The target was SixA, a bacterial phosphohistidine phosphatase. The binding site was formed mostly by loops and combined a basic, histidine-containing pocket with an adjoining nonpolar patch.

Target sequence: MKLYLIQHGEAKTKEEDSSRPLTDIGIGNVRRIASYAAKHLNVKPHQIIHSGAARAEQTAQIFMEHLKPAGGMKALEYLSPMDDPEIWAERVSDIKDDLMLVGHLPNIKRITSVLLCGNPDNAIVNFQNGGIVCLSREESGNWVICWVLLPDMID

Starting sequence of the 68-residue helical minibinder: QFSPEERRLIRRFMREYLRAVRNGDNALDMLEDMMEVAEERIDRVVPGKEGSQAEMKRVLRRFFERHR

A model of the two together, with the target as the first chain:
Amino acid sequence: MKLYLIQHGEAKTKEEDSSRPLTDIGIGNVRRIASYAAKHLNVKPHQIIHSGAARAEQTAQIFMEHLKPAGGMKALEYLSPMDDPEIWAERVSDIKDDLMLVGHLPNIKRITSVLLCGNPDNAIVNFQNGGIVCLSREESGNWVICWVLLPDMID
Amino acid sequence: QFSPEERRLIRRFMREYLRAVRNGDNALDMLEDMMEVAEERIDRVVPGKEGSQAEMKRVLRRFFERHR
């Protein structure tokens, strides 16, 4: 089972726009990443789930346009920046279909740490806005890192 | 001056932020995301005290900026 974890693209501050949508730079970076992932990494999640924040939804929509997951996209709880990482760590351990989550730091980084080493406070992987961390659950139930794709790695 | 309850809430967010940044994460974007959560919580816990809410938010933002 493949799990794709995404930090939402670069977003405006609340002072610039109270709903904190993506910046033009954020949109561009997410488009480049989504295009690369679709063309070169065979990223095929069944469904895209996001936190419900405007910046996460916009990021998910760009991925939706490039990946066209059969299960579509939706907002679910417990992907906000300071939500308990154990909730999604438990959920994804029971899911069989490949899944993409669009969320925020520190929550998604702590989810990766719970899955990889059982401790949300051990930093293992760094994220960037609009980047993807791909994890895989093996038949044993163990999680491994497949790859990391960050905007700074591509043109 | 903050009440004991207000001080506890501020300290909780300061502690959680320091924990999150000590691992060398993308501090600027995380600062805005965590500040958004803190502002919502302050509004809920200290309703109707706009002066206190604003000052708590300023103290937290200043702290987050210094420690990113």

All structures and effects described here were computed, and none was confirmed by experiment. The first two helices of the binder and their connecting loop covered the site, with binder Asp33 reaching target His8, Arg20, Arg55 and His104. Each candidate carried mutations in the binder and was compared with the current lead, initially the starting design.

The Phe13Met + Asn23Gln + Val37Ala + Glu39Lys variant was predicted to lose affinity. Gln23, at the end of the first helix, gained a hydrogen bond to target Lys109, and Met13 still touched target Met82. In the second helix, however, Ala37 no longer reached target Met82, and the charge reversal at 39 removed a salt bridge to target Lys14. These losses may have outweighed the new bond.

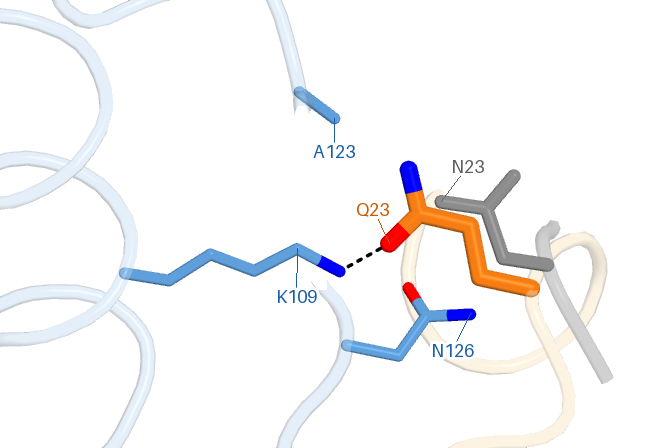
Asn23Gln near target Lys109, Ala123 and Asn126, with the old binder laid onto the new pose and the old side chain gray, the new one orange and target residues blue. Each close-up shows one of several predicted models, with close polar atoms joined by dashes; only those that persist from model to model count as bonds in the text.

Under Asp25Thr + Asp29Leu, the modelled interface became stronger, and this candidate became the lead. Thr25, in the connecting loop, gave up a salt bridge to target Lys109 but lay against target Leu105 and Pro106. Leu29, in the second helix, lost a hydrogen bond to target Asn129, bonded to target Gln7 through its backbone and also met target Leu105. The pair probably helped by covering a nonpolar patch with uncharged side chains instead of carboxylates, which are costly to strip of water.

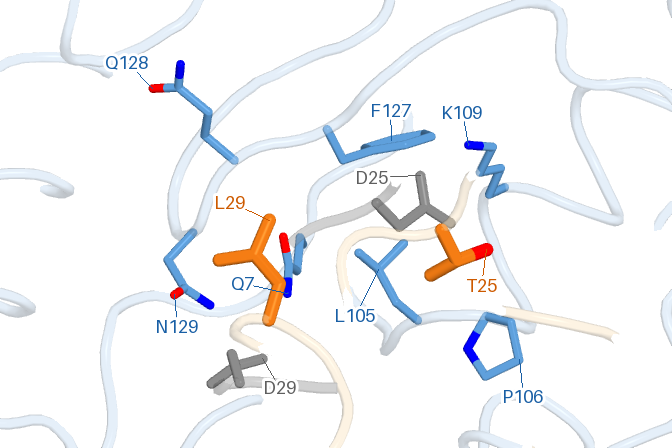
Asp25Thr and Asp29Leu with target Gln7, Leu105, Pro106, Lys109 and Asn129.

With Asn23Gly, the predicted association improved, and the mutation was carried forward. Asn23 had been hydrogen-bonded to target Asp121, whereas glycine only grazed that loop, and binder Glu16 also lost a salt bridge to target Arg110. The contacts did not explain the gain. Glycine readily adopts the backbone angles needed to end a helix, and may have eased the turn.

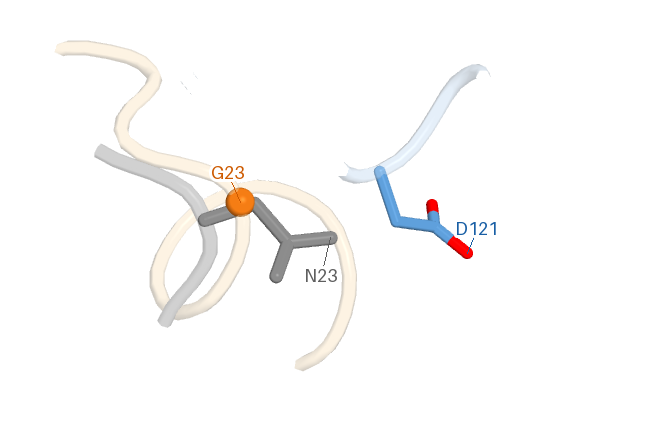
Asn23Gly beside target Asp121.

The Arg19Tyr + Leu29Asn + Glu36Gln variant was predicted to lose much of the lead's affinity. Tyr19, in the first helix, traded a salt bridge to target Asp121 for extensive packing and hydrogen bonding nearby, but the pose shifted. Asn29 and Thr25 left target Leu105, and neutral Gln36, in the second helix, lost the salt bridges to target Arg20 and Arg55. The tyrosine's contacts apparently could not compensate.

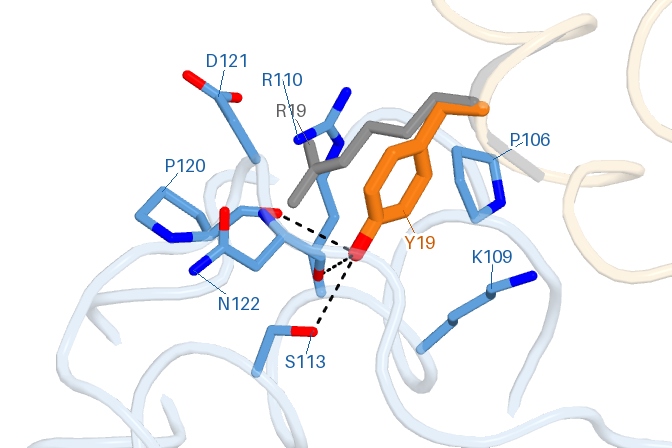
Arg19Tyr among target Pro106, Lys109, Arg110, Ser113 and Asp121, with the old binder laid onto the new pose.

Under Glu16Gln + Thr25Glu + Leu29Val + Val37His, the computed interface became far weaker. Gln16 and His37 each added a hydrogen bond to the backbone of target Met82, and Glu25 restored the salt bridge to target Lys109. Yet neither Glu25 nor the shorter Val29 packed against target Leu105, suggesting that covering this patch was worth more than the added polar bonds.

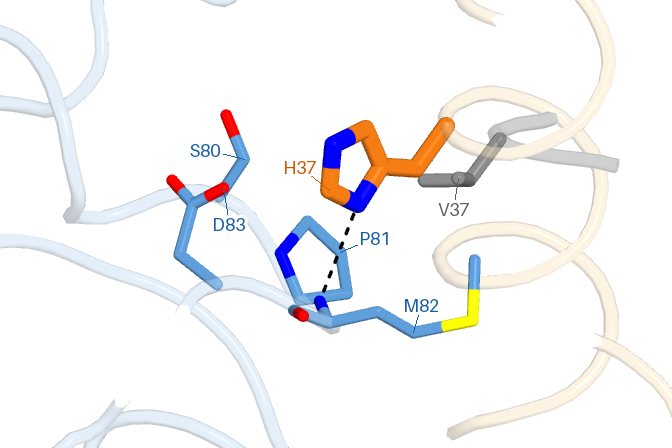
Val37His with target Ser80, Pro81, Met82 and Asp83.

With Arg11Glu + Gly23Asn + Phe64Val, the modelled association deteriorated sharply. Asn23 bonded to the target backbone from Pro120 to Asn122, while position 11 in the first helix and 64 in the third had no steady target contact. The interface offered no clear explanation. Reverting the helpful glycine probably contributed, and shrinking Phe64 may have loosened the binder's core.

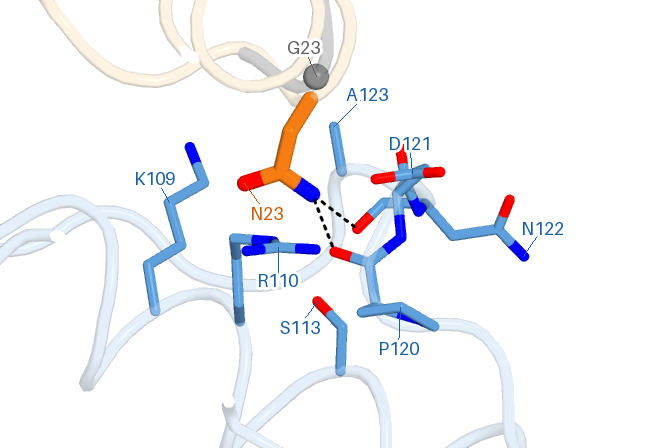
Gly23Asn with target Lys109, Pro120, Asp121 and Asn122.

The Gly23Ser + Leu29Glu + Met30Leu + Glu36Gln variant was predicted to bind far more weakly and could not be placed reliably on the target. In the lead, Leu29 and Met30 both rested on target Leu105, and Glu36 paired with two target arginines. Putting a charge beside the nonpolar patch while removing one from the basic pocket plausibly mismatched both.

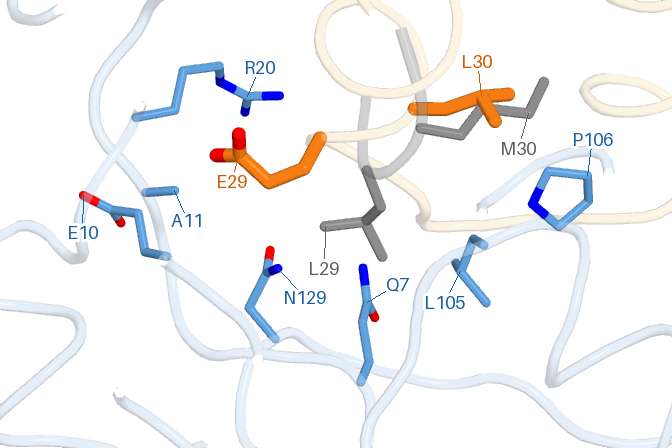
Leu29Glu and Met30Leu near target Gln7, Leu105, Pro106 and Asn129.

Under Phe13Leu + Glu16Leu + Met30Gln + Glu39Asp, the predicted interface became much weaker, and the pose was again uncertain. Binder Phe13 and Glu16 had lain against target Met82, and Glu39 had paired with target Lys14. Replacing Met30 with a polar amide next to target Leu105 was one possible cause, although the four effects could not be separated.

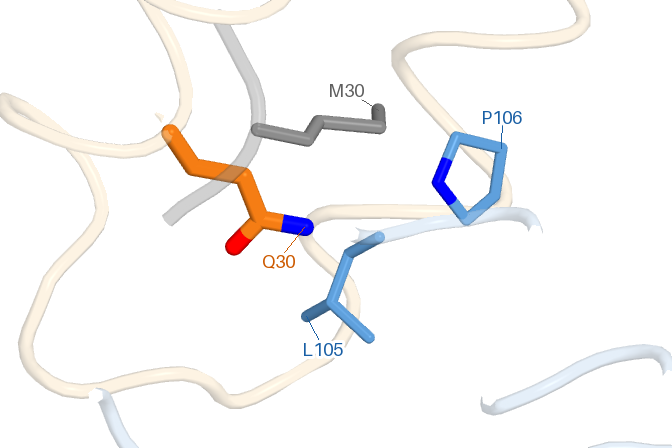
Met30Gln near target Leu105 and Pro106.

With Glu36Asp, the computed association held about level, and the lead was unchanged. The shorter carboxylate kept both salt bridges, to target Arg20 and Arg55, and packed against the former. This position therefore seemed to tolerate either length of acidic side chain.

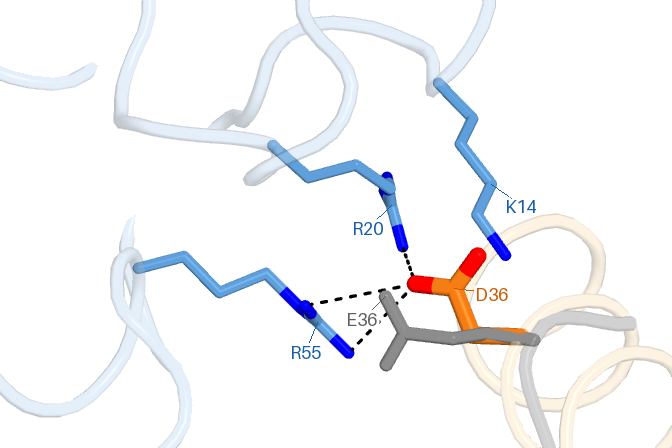
Glu36Asp with target Lys14, Arg20 and Arg55.

The Thr25Lys + Glu32Met + Glu36Asn variant was predicted to suffer a large loss of affinity, with no dependable pose. Lysine replaced a threonine that had touched target Leu105 and Pro106, and would have carried positive charge toward target Lys109. The other mutations removed two acids near target Arg20, including the salt-bridging one at 36. Together they probably made the binder a poorer match for a basic site.

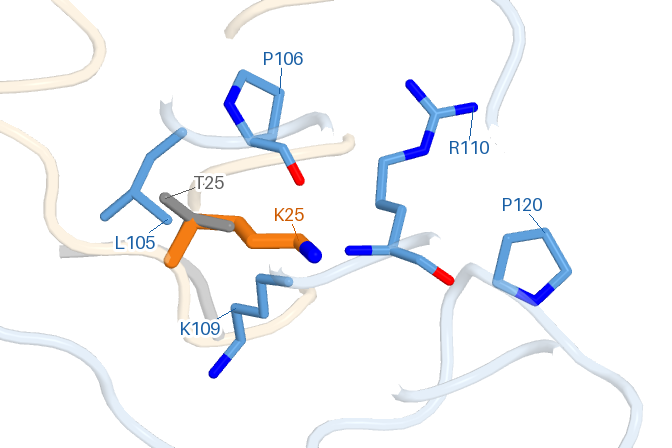
Thr25Lys near target Leu105, Pro106, Lys109 and Arg110, with the variant laid onto the earlier design's pose.

Under Leu31Arg, the modelled interface became neither appreciably stronger nor weaker, and the mutation was not retained. Although it sat in the second helix among interface residues, position 31 made no steady target contact as leucine or arginine, which probably explained its tolerance.

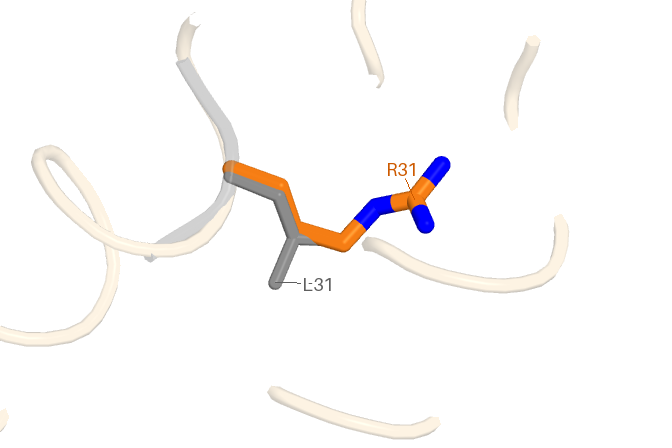
Leu31Arg, with no target residue close enough to be drawn.

With Arg11Glu + Met14Glu + Ala27Pro + Glu36Asp, the predicted association improved, giving a new lead. Asp36 now paired with target Lys14 as well as Arg20 and Arg55, and binder Glu16 regained its salt bridge to target Arg110. Binder positions 11, 14 and 27 had no steady target contact. Since Glu36Asp alone had been neutral, the gain appeared to need at least one of them. Extra negative charge may have suited the basic site, or proline may have steadied the start of the second helix.

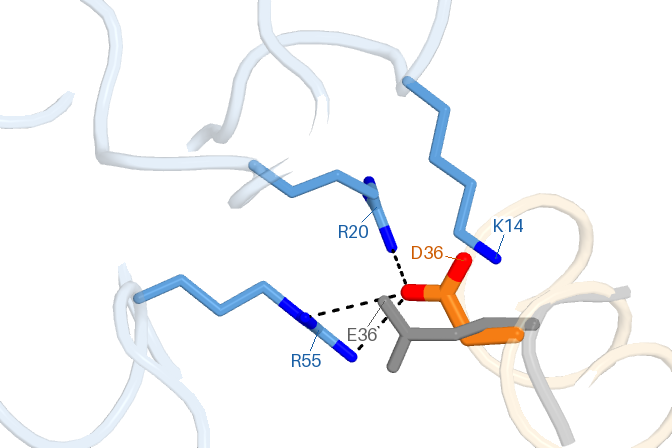
Glu36Asp among target Lys14, Arg20 and Arg55.

The Arg19Val + Gly24Asn + Leu29Met + Asp33Gln variant was predicted to lose affinity heavily, and its placement was unreliable. Asp33, in the second helix, had formed hydrogen bonds to target His8 and His104 and salt bridges to target Arg20 and Arg55. A neutral amide could not supply those ion pairs. Valine also removed the charge that paired with target Asp121, and a loop glycine and Leu29 were replaced, so the cause remained open.

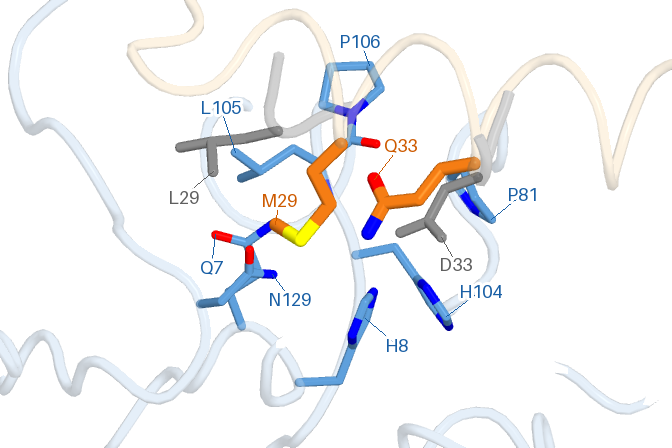
Asp33Gln and Leu29Met near target Gln7, His8, His104 and Leu105, with the variant laid onto the earlier design's pose.

Under Leu29Val + Glu32Tyr + Asp33Phe, the computed interface became far weaker, and no well-defined complex emerged. Glu32 had only brushed target Arg20, so the other mutations were likelier causes. Valine offered less reach toward target Leu105, and phenylalanine substituted a bulky, uncharged ring for a small anion suited to the pocket.

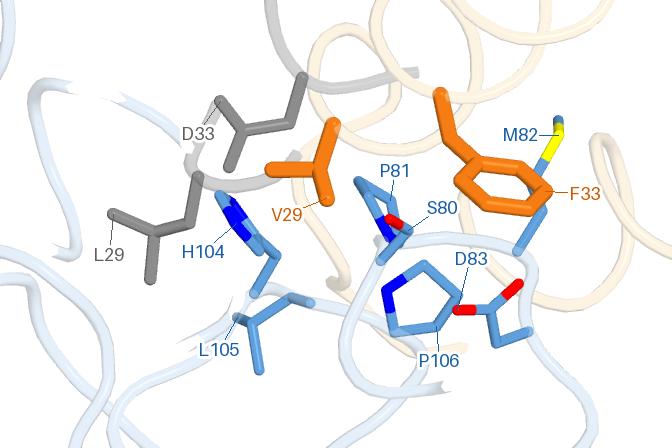
Asp33Phe and Leu29Val near target Pro81, Met82, His104 and Leu105, with the variant laid onto the earlier design's pose.

With Glu39Asp, the modelled association was essentially unchanged, and the lead stayed in place. Either acid formed the salt bridge to target Lys14, whose long, flexible side chain could presumably accommodate both.

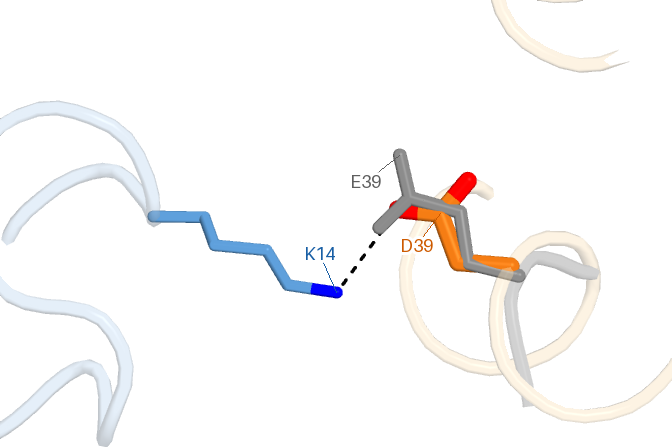
Glu39Asp beside target Lys14.

The Tyr17Trp + Glu39Asp + Val46Phe variant was predicted to gain affinity and became the lead. Asp39 kept its salt bridge to target Lys14, while binder Met34 lost contact with target Pro106. Neither Trp17 in the first helix nor Phe46 in a later loop steadily touched the target, so the contacts did not account for the gain. As Glu39Asp alone had been neutral, one or both larger aromatics may have acted by improving packing within the binder.

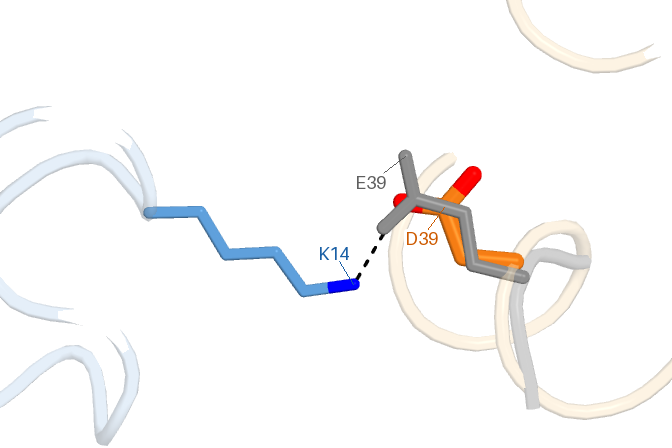
Glu39Asp with target Lys14.

Under Ala20Leu + Thr25Ser + Asp33Gln + Asp36Pro, the predicted interface became much weaker, leaving the binder's position in doubt. Both acids that paired with target Arg20 and Arg55 were removed, and a mid-helix proline could have distorted the binding face. Leu20 also added bulk where alanine had met target Pro106, while Ser25 offered less nonpolar surface than threonine.

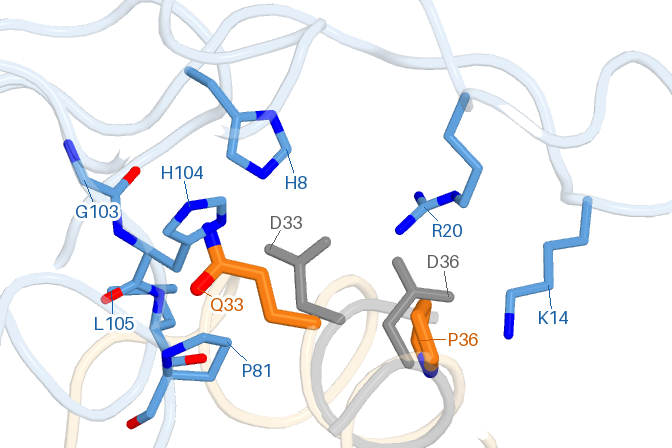
Asp33Gln and Asp36Pro near target His8, Lys14, Arg20 and His104, with the variant laid onto the earlier design's pose.

With Ala20His + Gly23Asp + Leu29Ala, the computed association deteriorated greatly. His20 packed against target Pro106 and Arg110, and Asp23 formed a salt bridge to target Lys109. However, Ala29 scarcely reached target Leu105, and binder Thr25 left target Pro106. Reduced coverage of the nonpolar patch and loss of the helix-ending glycine probably outweighed the new contacts.

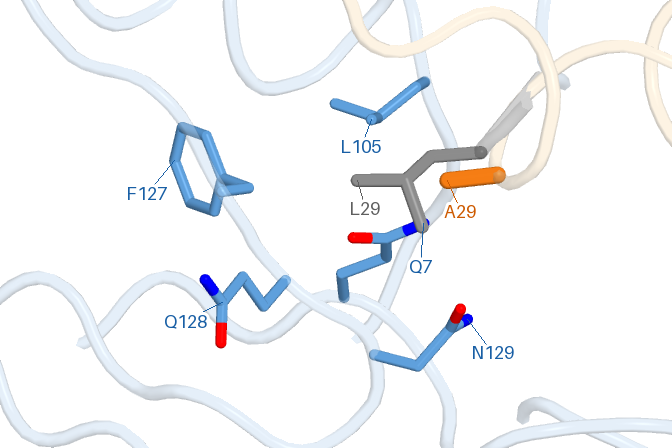
Leu29Ala near target Gln7, Leu105 and Asn129.

The best design overall was the Tyr17Trp + Glu39Asp + Val46Phe candidate, which also inherited Arg11Glu + Met14Glu + Asn23Gly + Asp25Thr + Ala27Pro + Asp29Leu + Glu36Asp. It had a confidently modelled interface and was predicted to bind far better than the starting design.

Final sequence: QFSPEERRLIERFEREWLRAVRGGTNPLLMLEDMMDVADERIDRVFPGKEGSQAEMKRVLRRFFERHR

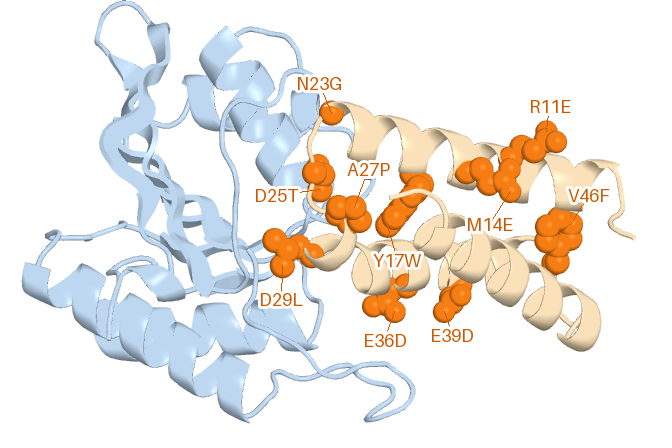
The final complex, with the target pale blue, the binder pale orange and side chains that differ from the start as orange spheres.

The predictions favored a binder that presented acids to the basic pocket and uncharged side chains to the patch beside it. Binder Asp33 engaged target His8, His104, Arg20 and Arg55, supported by either acid at 36 and by either acid at 39 facing target Lys14. Binder Ala20, Thr25, Leu29 and Met30 covered target Leu105 and Pro106, while Glu16, Met34 and Val37 lay against target Met82, and Arg19 paired with target Asp121. Glycine was preferred at binder position 23, and changes away from the interface also appeared to help.

The predictions disfavored removing the negative charge at 33, 36 or 39, placing a charge at 25, shrinking Leu29 or making it polar, and enlarging Ala20. These changes were only tested in combinations, so their individual costs remained uncertain. Added hydrogen bonds and salt bridges at the rim did not rescue candidates that gave up coverage of target Leu105.